# Fitting a minibinder to a bacterial (2Fe-2S)-binding protein

A site that mixes exposed backbone, small polar side chains, charged groups and scattered nonpolar patches poses a chemical problem: a binder has to cover the greasy parts while compensating the polar ones for the water they give up. Here such a site belongs to a bacterial (2Fe-2S)-binding protein, and its partner is a helical minibinder of 69 residues. All structures and effects on binding described here are inferred by computation rather than observed in experiments.

Target sequence: MDPDDEVCLCFHVPLRKIRTYLAREDPPVASLISECLGAGTGCQWCVPFLKALHAQHQKGTEPDLKVSPEQYTRARSSFHKSGERDEEVLRDAGAGEDVGGEGDRTV

Starting binder sequence: SPSPEQILRKIDEVYTPPEVLRYVQRTLAGIRAAHRRAIETGAPAQVREHYGRQEAIFERILEEVRARQ

Structure prediction before any mutation:
Amino acid sequence: MDPDDEVCLCFHVPLRKIRTYLAREDPPVASLISECLGAGTGCQWCVPFLKALHAQHQKGTEPDLKVSPEQYTRARSSFHKSGERDEEVLRDAGAGEDVGGEGDRTV
Amino acid sequence: SPSPEQILRKIDEVYTPPEVLRYVQRTLAGIRAAHRRAIETGAPAQVREHYGRQEAIFERILEEVRARQ
């Protein structure tokens, strides 16, 4: 993703703003990213991806999602219809089971 | 930070009315579990207060969704 690509499409929160929030605030839990313009509080498509970005920040890695904005947006539309997130998109973005701990946000 | 009304508007744009109720109930249950876990594990005040605010927001949203009947 480029810095201007939106991670939260409900509130139009770009990767750049999430990176800046993480660097400035260093939040102890991913759920606090919602202080960044409400990211993750809408349809919740982006929640596992916000958790992945938070985990990358904690490891000292520059937060990034290794998915195209077209793939990301298309998978979001599918999620709205089925309630299921595409496993390939989750895996490619690094948002798999190992970063999706319960209790940070919606579970 | 968006208001409960702004959040509900975004939820309404995505889900049908029956789905909105289920979604809000599930989301609130997850927030309550996270809040309780934060208390039980002695999480920092910042974290406990964060989940408390999220709980209040989604309780307000649930109240509004239920009032639609």

Each mutant is compared with the template, meaning the best design up to that point.

## The serine patch and the cysteine-bearing loops

What does Y51K do in the binder's third helix? It is predicted to impair binding. Tyr51 rests against target Ser31, whereas lysine hydrogen-bonds to that serine. Meanwhile binder His50 loses its bond to the Ser31 side chain, and binder Val47 loses contact with target Pro28. The new bond may not repay the disturbance around it, and the template keeps tyrosine.

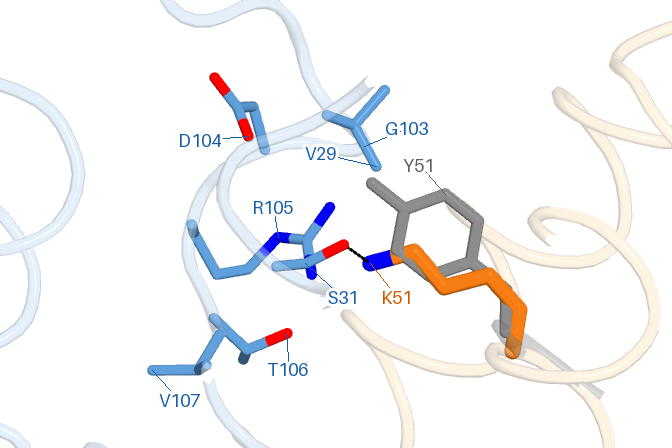
Y51K near target Val29, Ser31 and Arg105, with the old side chain in gray, the new one in orange and target residues in blue. Each close-up shows one of several predicted models, with close polar atoms joined by dashes; some don't hold up in repeat predictions, and the text doesn't count them.

How does P2T+H50V fare? The result is a large predicted loss. In the template, Pro2 in the binder's opening loop lies against target Phe11 and Gly38. His50, on the third helix, hydrogen-bonds to the backbone and side chain of target Ser31 and also touches Leu32. The mutant cannot be placed reliably on the target, so its contacts are unknown, and the blame cannot be divided between the substitutions.

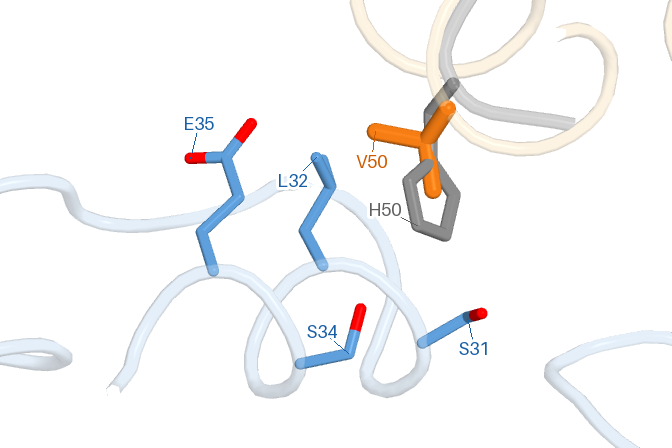
H50V laid onto the earlier design's pose, with target Ser31, Leu32, Ser34 and Glu35.

What follows from I7T in the first helix? Binding is predicted to suffer. Ile7 sits against target Thr41, while threonine only grazes Thr41 and Phe11. The shorter, more polar side chain probably covers this patch less well, and a new contact between binder Pro2 and target Leu37 does not appear to compensate.

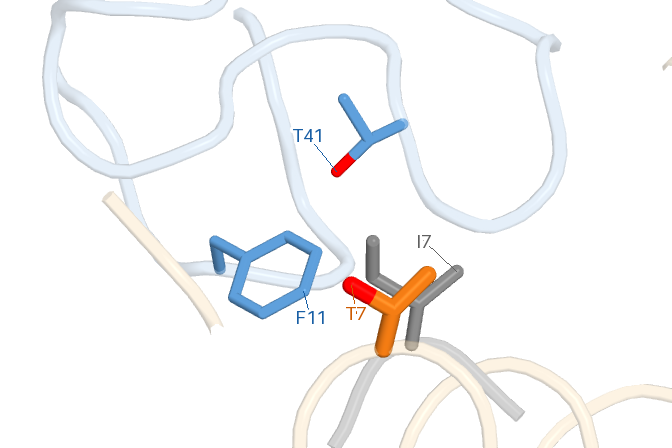
I7T beside target Phe11 and Thr41.

What about Q54F, on the third helix? This mutant gives a predicted loss. Gln54 hydrogen-bonds to target Ser34, whereas phenylalanine lies against Ser34, Thr41 and Val107. The ring reaches more of the target but cannot replace the bond to the serine hydroxyl, which may matter more.

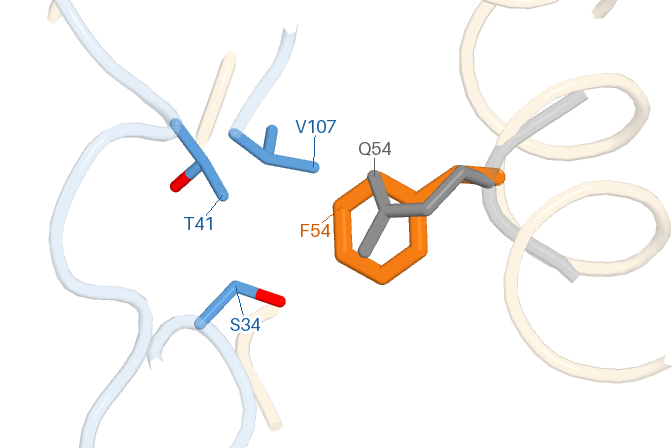
Q54F with target Ser34, Thr41 and Val107.

How does Y51F, which removes only a hydroxyl, compare with the template? It is predicted to impair binding. Both rings rest against target Ser31, so the contacts do not explain the difference. Taken with the lysine mutant, the result suggests that the position prefers the ring and hydroxyl together.

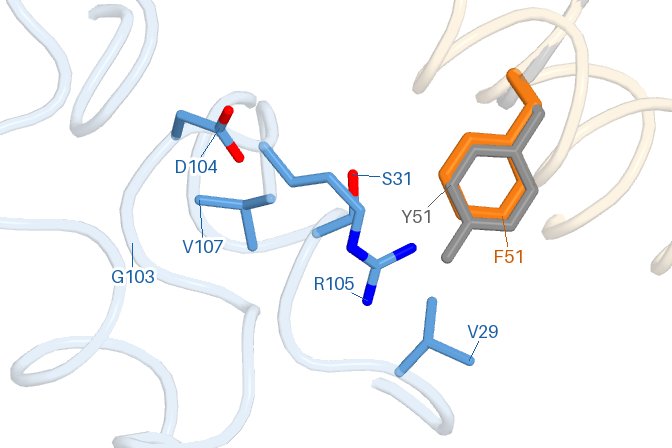
Y51F near target Val29, Ser31 and Arg105.

What is the effect of H50T alone? It brings a large predicted loss, with no dependable placement on the target. Threonine can form hydrogen bonds, but it is short and branched, and probably cannot reproduce the way histidine spans the backbone and side chain of target Ser31.

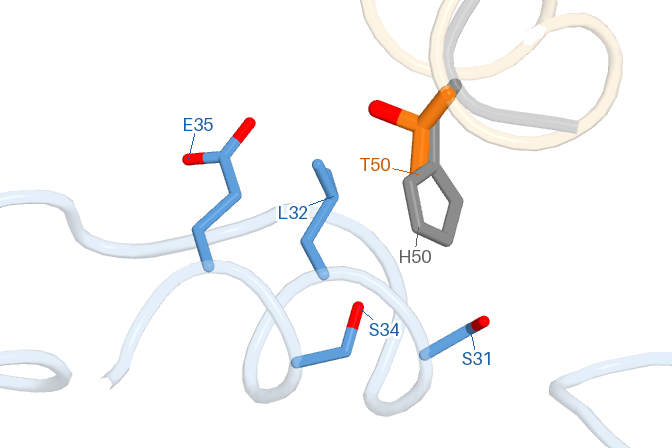
H50T superimposed on the earlier design's pose, beside target Ser31, Leu32, Ser34 and Glu35.

What happens with R26M+H50N? The pair is predicted to impair binding severely, and the arrangement of the complex becomes uncertain. Binder Arg26, on the second helix, has no consistent target contact in the template, while His50 engages target Ser31 and Leu32. That casts suspicion on the asparagine, although this mutant does not isolate it.

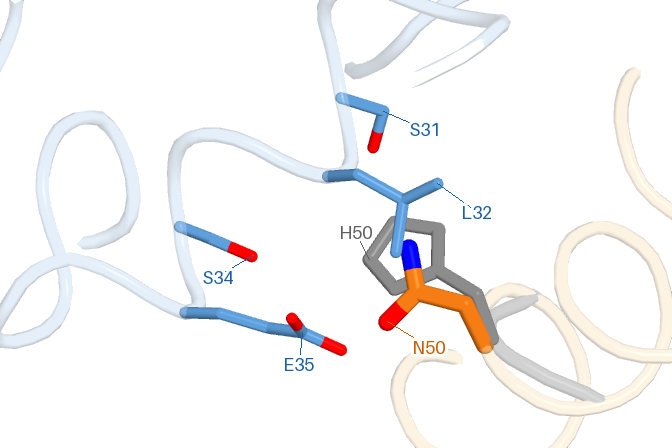
H50N laid onto the earlier design's pose, with target Ser31, Leu32, Ser34 and Glu35.

And H50L? A large loss is predicted here too, without a trustworthy model of the complex. Leucine is close to histidine in bulk but has no side-chain group that can hydrogen-bond to target Ser31. The series suggests that position 50 needs polarity and the reach of the imidazole ring at once.

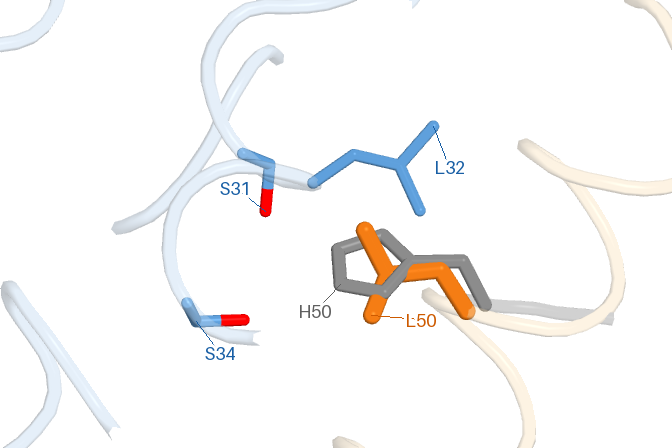
H50L overlaid on the earlier design's pose, near target Ser31, Leu32 and Ser34.

## Around target His80 and the target's tail

What does Y15P do in the loop after the binder's first helix? It is predicted to improve binding, and this mutant becomes the template. Tyr15 touches target Cys43 and hydrogen-bonds to its backbone, whereas proline leans on target His80. Binder Ile11 also gains contact with target Gly42, and binder Tyr23 shifts its hydrogen bond from the backbone of Gly42 to that of Cys43. Proline restricts the chain, so it may help by reseating the loop and its neighbours.

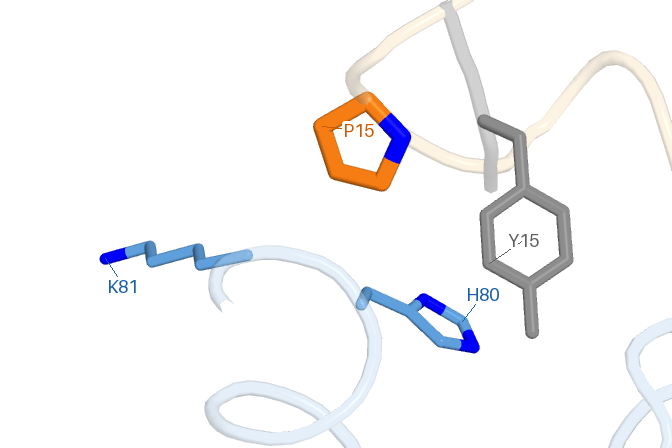
Y15P with target His80 and Lys81, the old binder laid onto the new pose.

How does the second helix respond to G30V? The predicted loss is large. Gly30 only brushes target Thr106, and with valine there the binder has no reliable placement. A branched side chain may crowd the target's tail or the binder's own helices, though the contacts cannot settle this.

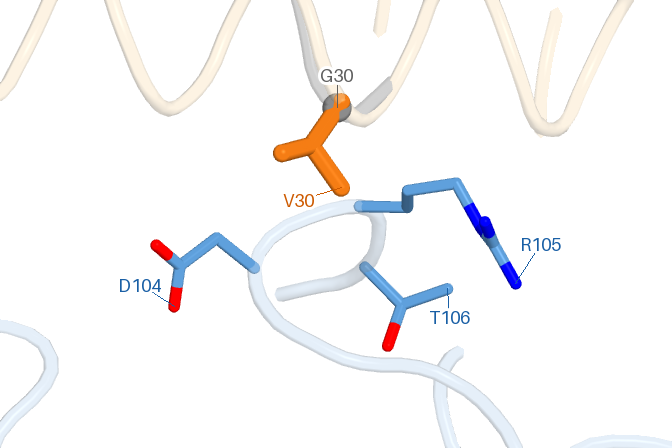
G30V laid onto the earlier design's pose, beside target Asp104, Arg105 and Thr106.

## The acidic edge

What comes of Q46R on the third helix? It yields a predicted gain and is carried into the template. Gln46 simply lies against target Leu32. Arginine keeps that contact, forms salt bridges with target Glu25 and Glu35, and hydrogen-bonds to Tyr21 and the Glu25 backbone. Its long chain and positive tip seem well matched to a nonpolar patch bordered by acids.

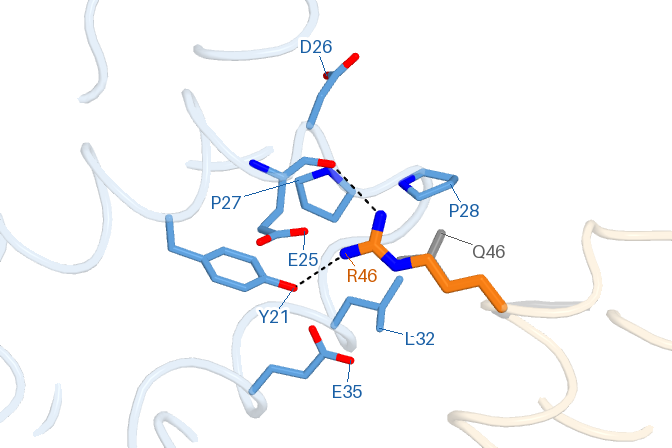
Q46R among target Tyr21, Glu25, Leu32 and Glu35.

What about R53K, farther along the same helix? Predicted binding is essentially unchanged, and the template keeps arginine. Arg53 forms a salt bridge with target Glu35, while lysine finds no lasting partner. That bridge appears dispensable, perhaps because binder Arg46 already pairs with the same glutamate.

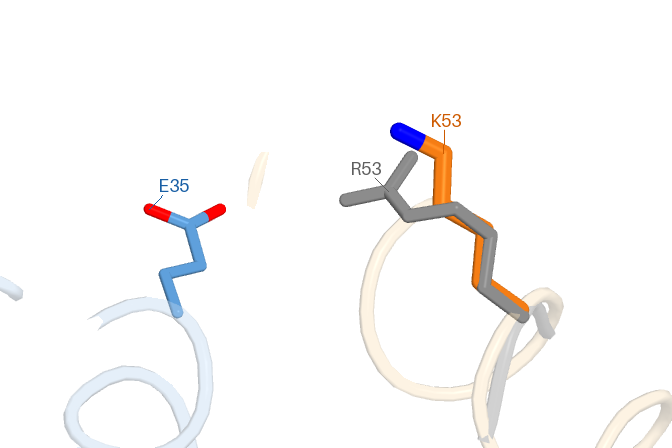
R53K and target Glu35.

## The target loop from Thr41 to Gln44 and its surroundings

How does P15Y+Y23H compare? The combination is predicted to improve binding and becomes the template. Pro15 has no persistent target contact in the preceding template, and the restored tyrosine hydrogen-bonds to the backbone of target Cys43 while touching Cys43 and His80. On the second helix, Tyr23 bonds to the backbone of target Gly42, Cys43 and Gln44. Histidine retains only the Gly42 bond but still lies against Cys43 and Gln44, and binder Thr27 loses its bond to Gln44.

Neither substitution can take the credit alone. Since proline is favored at position 15 when Tyr23 is present, the two positions may influence each other.

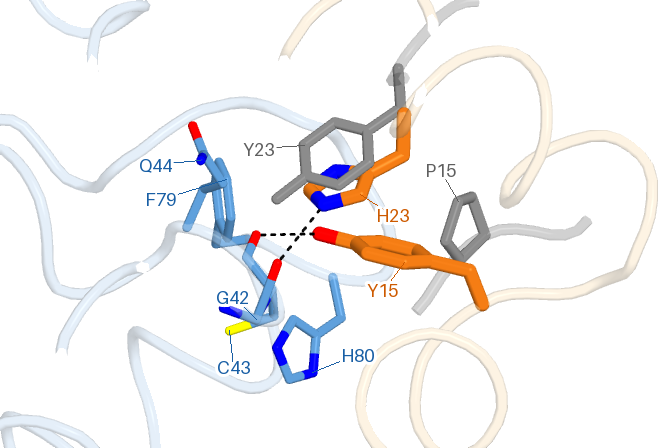
P15Y+Y23H with target Gly42, Cys43, Gln44 and His80.

What does H23T do on this template? It leaves predicted binding about level, so His23 stays. Threonine gives up the bond to the backbone of target Gly42 and the close fit against Cys43 and Gln44, merely skimming Gly42 and Gln44. This argues against histidine's particular contacts being essential. A side chain smaller than tyrosine may be enough alongside binder Tyr15.

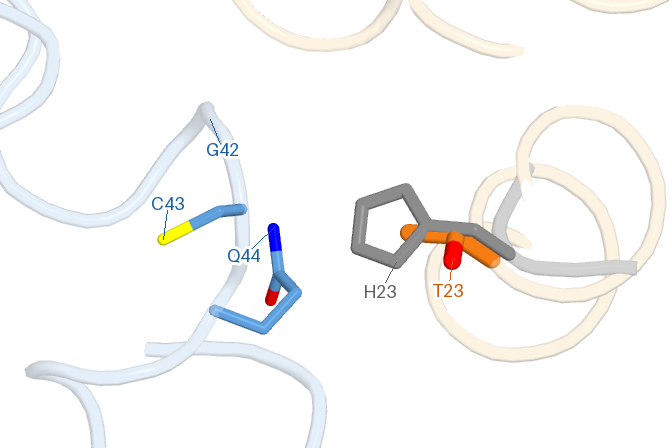
H23T beside target Gly42, Cys43 and Gln44.

What happens when Q54E introduces a negative charge? No appreciable change is predicted, and glutamine remains. Both side chains hydrogen-bond to target Ser34. Set beside the phenylalanine mutant, this suggests that a polar partner for the serine counts for more than whether it is neutral or acidic.

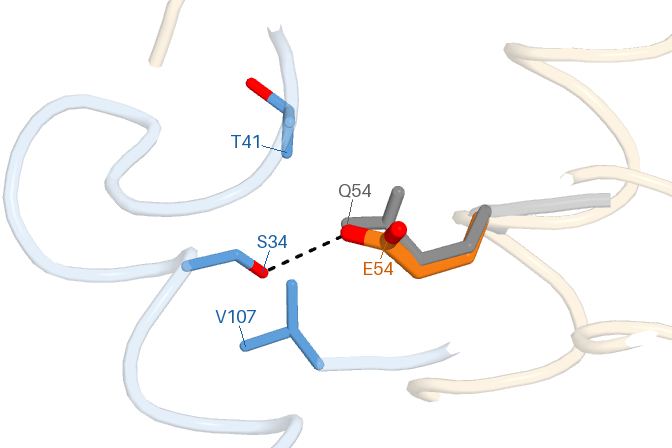
Q54E with target Ser34, Thr41 and Val107.

How does F58Y, on the third helix, fare? Its predicted effect is roughly neutral, and the template keeps phenylalanine. Phe58 makes only glancing contact with target Thr41, whereas tyrosine hydrogen-bonds to the backbone of Thr41 and Gly42. Losses elsewhere may offset those bonds: binder Val14 parts from target Cys43, binder Arg46 from the target's Glu25 backbone, and binder Arg53 from target Glu35.

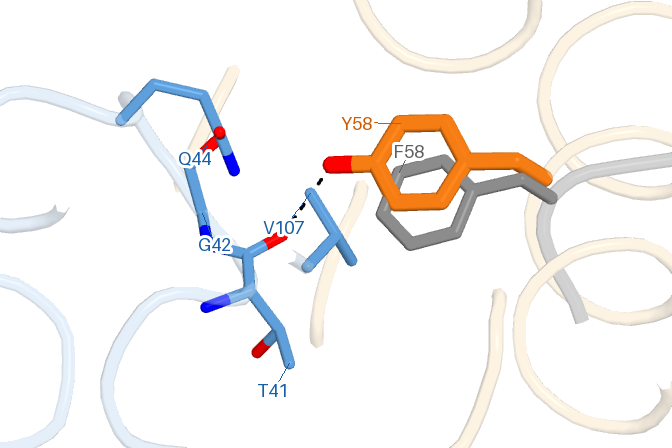
F58Y near target Thr41, Gly42, Gln44 and Val107.

## The interface as a whole

The best design is Y23H+Q46R relative to the start, with position 15 back to tyrosine. It is predicted to bind far better than the starting binder, and its interface is modelled with confidence.

Its sequence: SPSPEQILRKIDEVYTPPEVLRHVQRTLAGIRAAHRRAIETGAPARVREHYGRQEAIFERILEEVRARQ

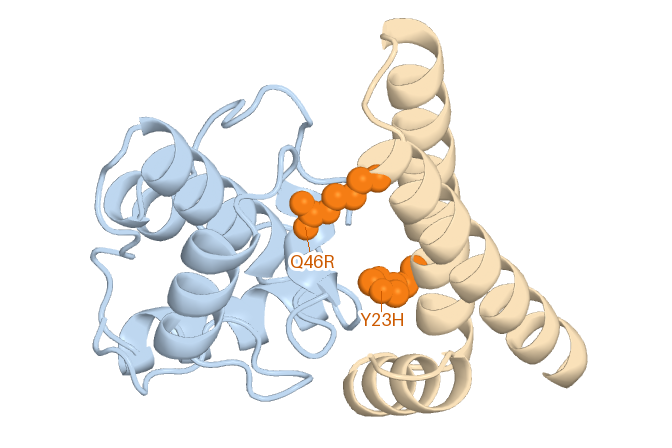
The whole final complex, with the target in pale blue, the binder in pale orange and the Y23H and Q46R side chains as orange spheres.

What does this target want from a binder? On the binder's third helix, the predictions most strongly favor His50 as a hydrogen-bonding partner for target Ser31, with Tyr51 beside it. They also favor arginine at position 46, reaching target Glu25 and Glu35, and glutamine or glutamate at position 54 for target Ser34. Along the target's Thr41 to Gln44 loop, they prefer the binder's nonpolar Ile7, and Tyr15 combined with histidine or threonine at position 23. Lysine at binder position 53 and tyrosine at 58 are tolerated without a predicted benefit.

Above all, the predictions argue against replacing His50 or putting a bulky residue such as valine in place of Gly30. They also disfavor threonine at binder position 7, lysine or phenylalanine at 51, and phenylalanine at 54.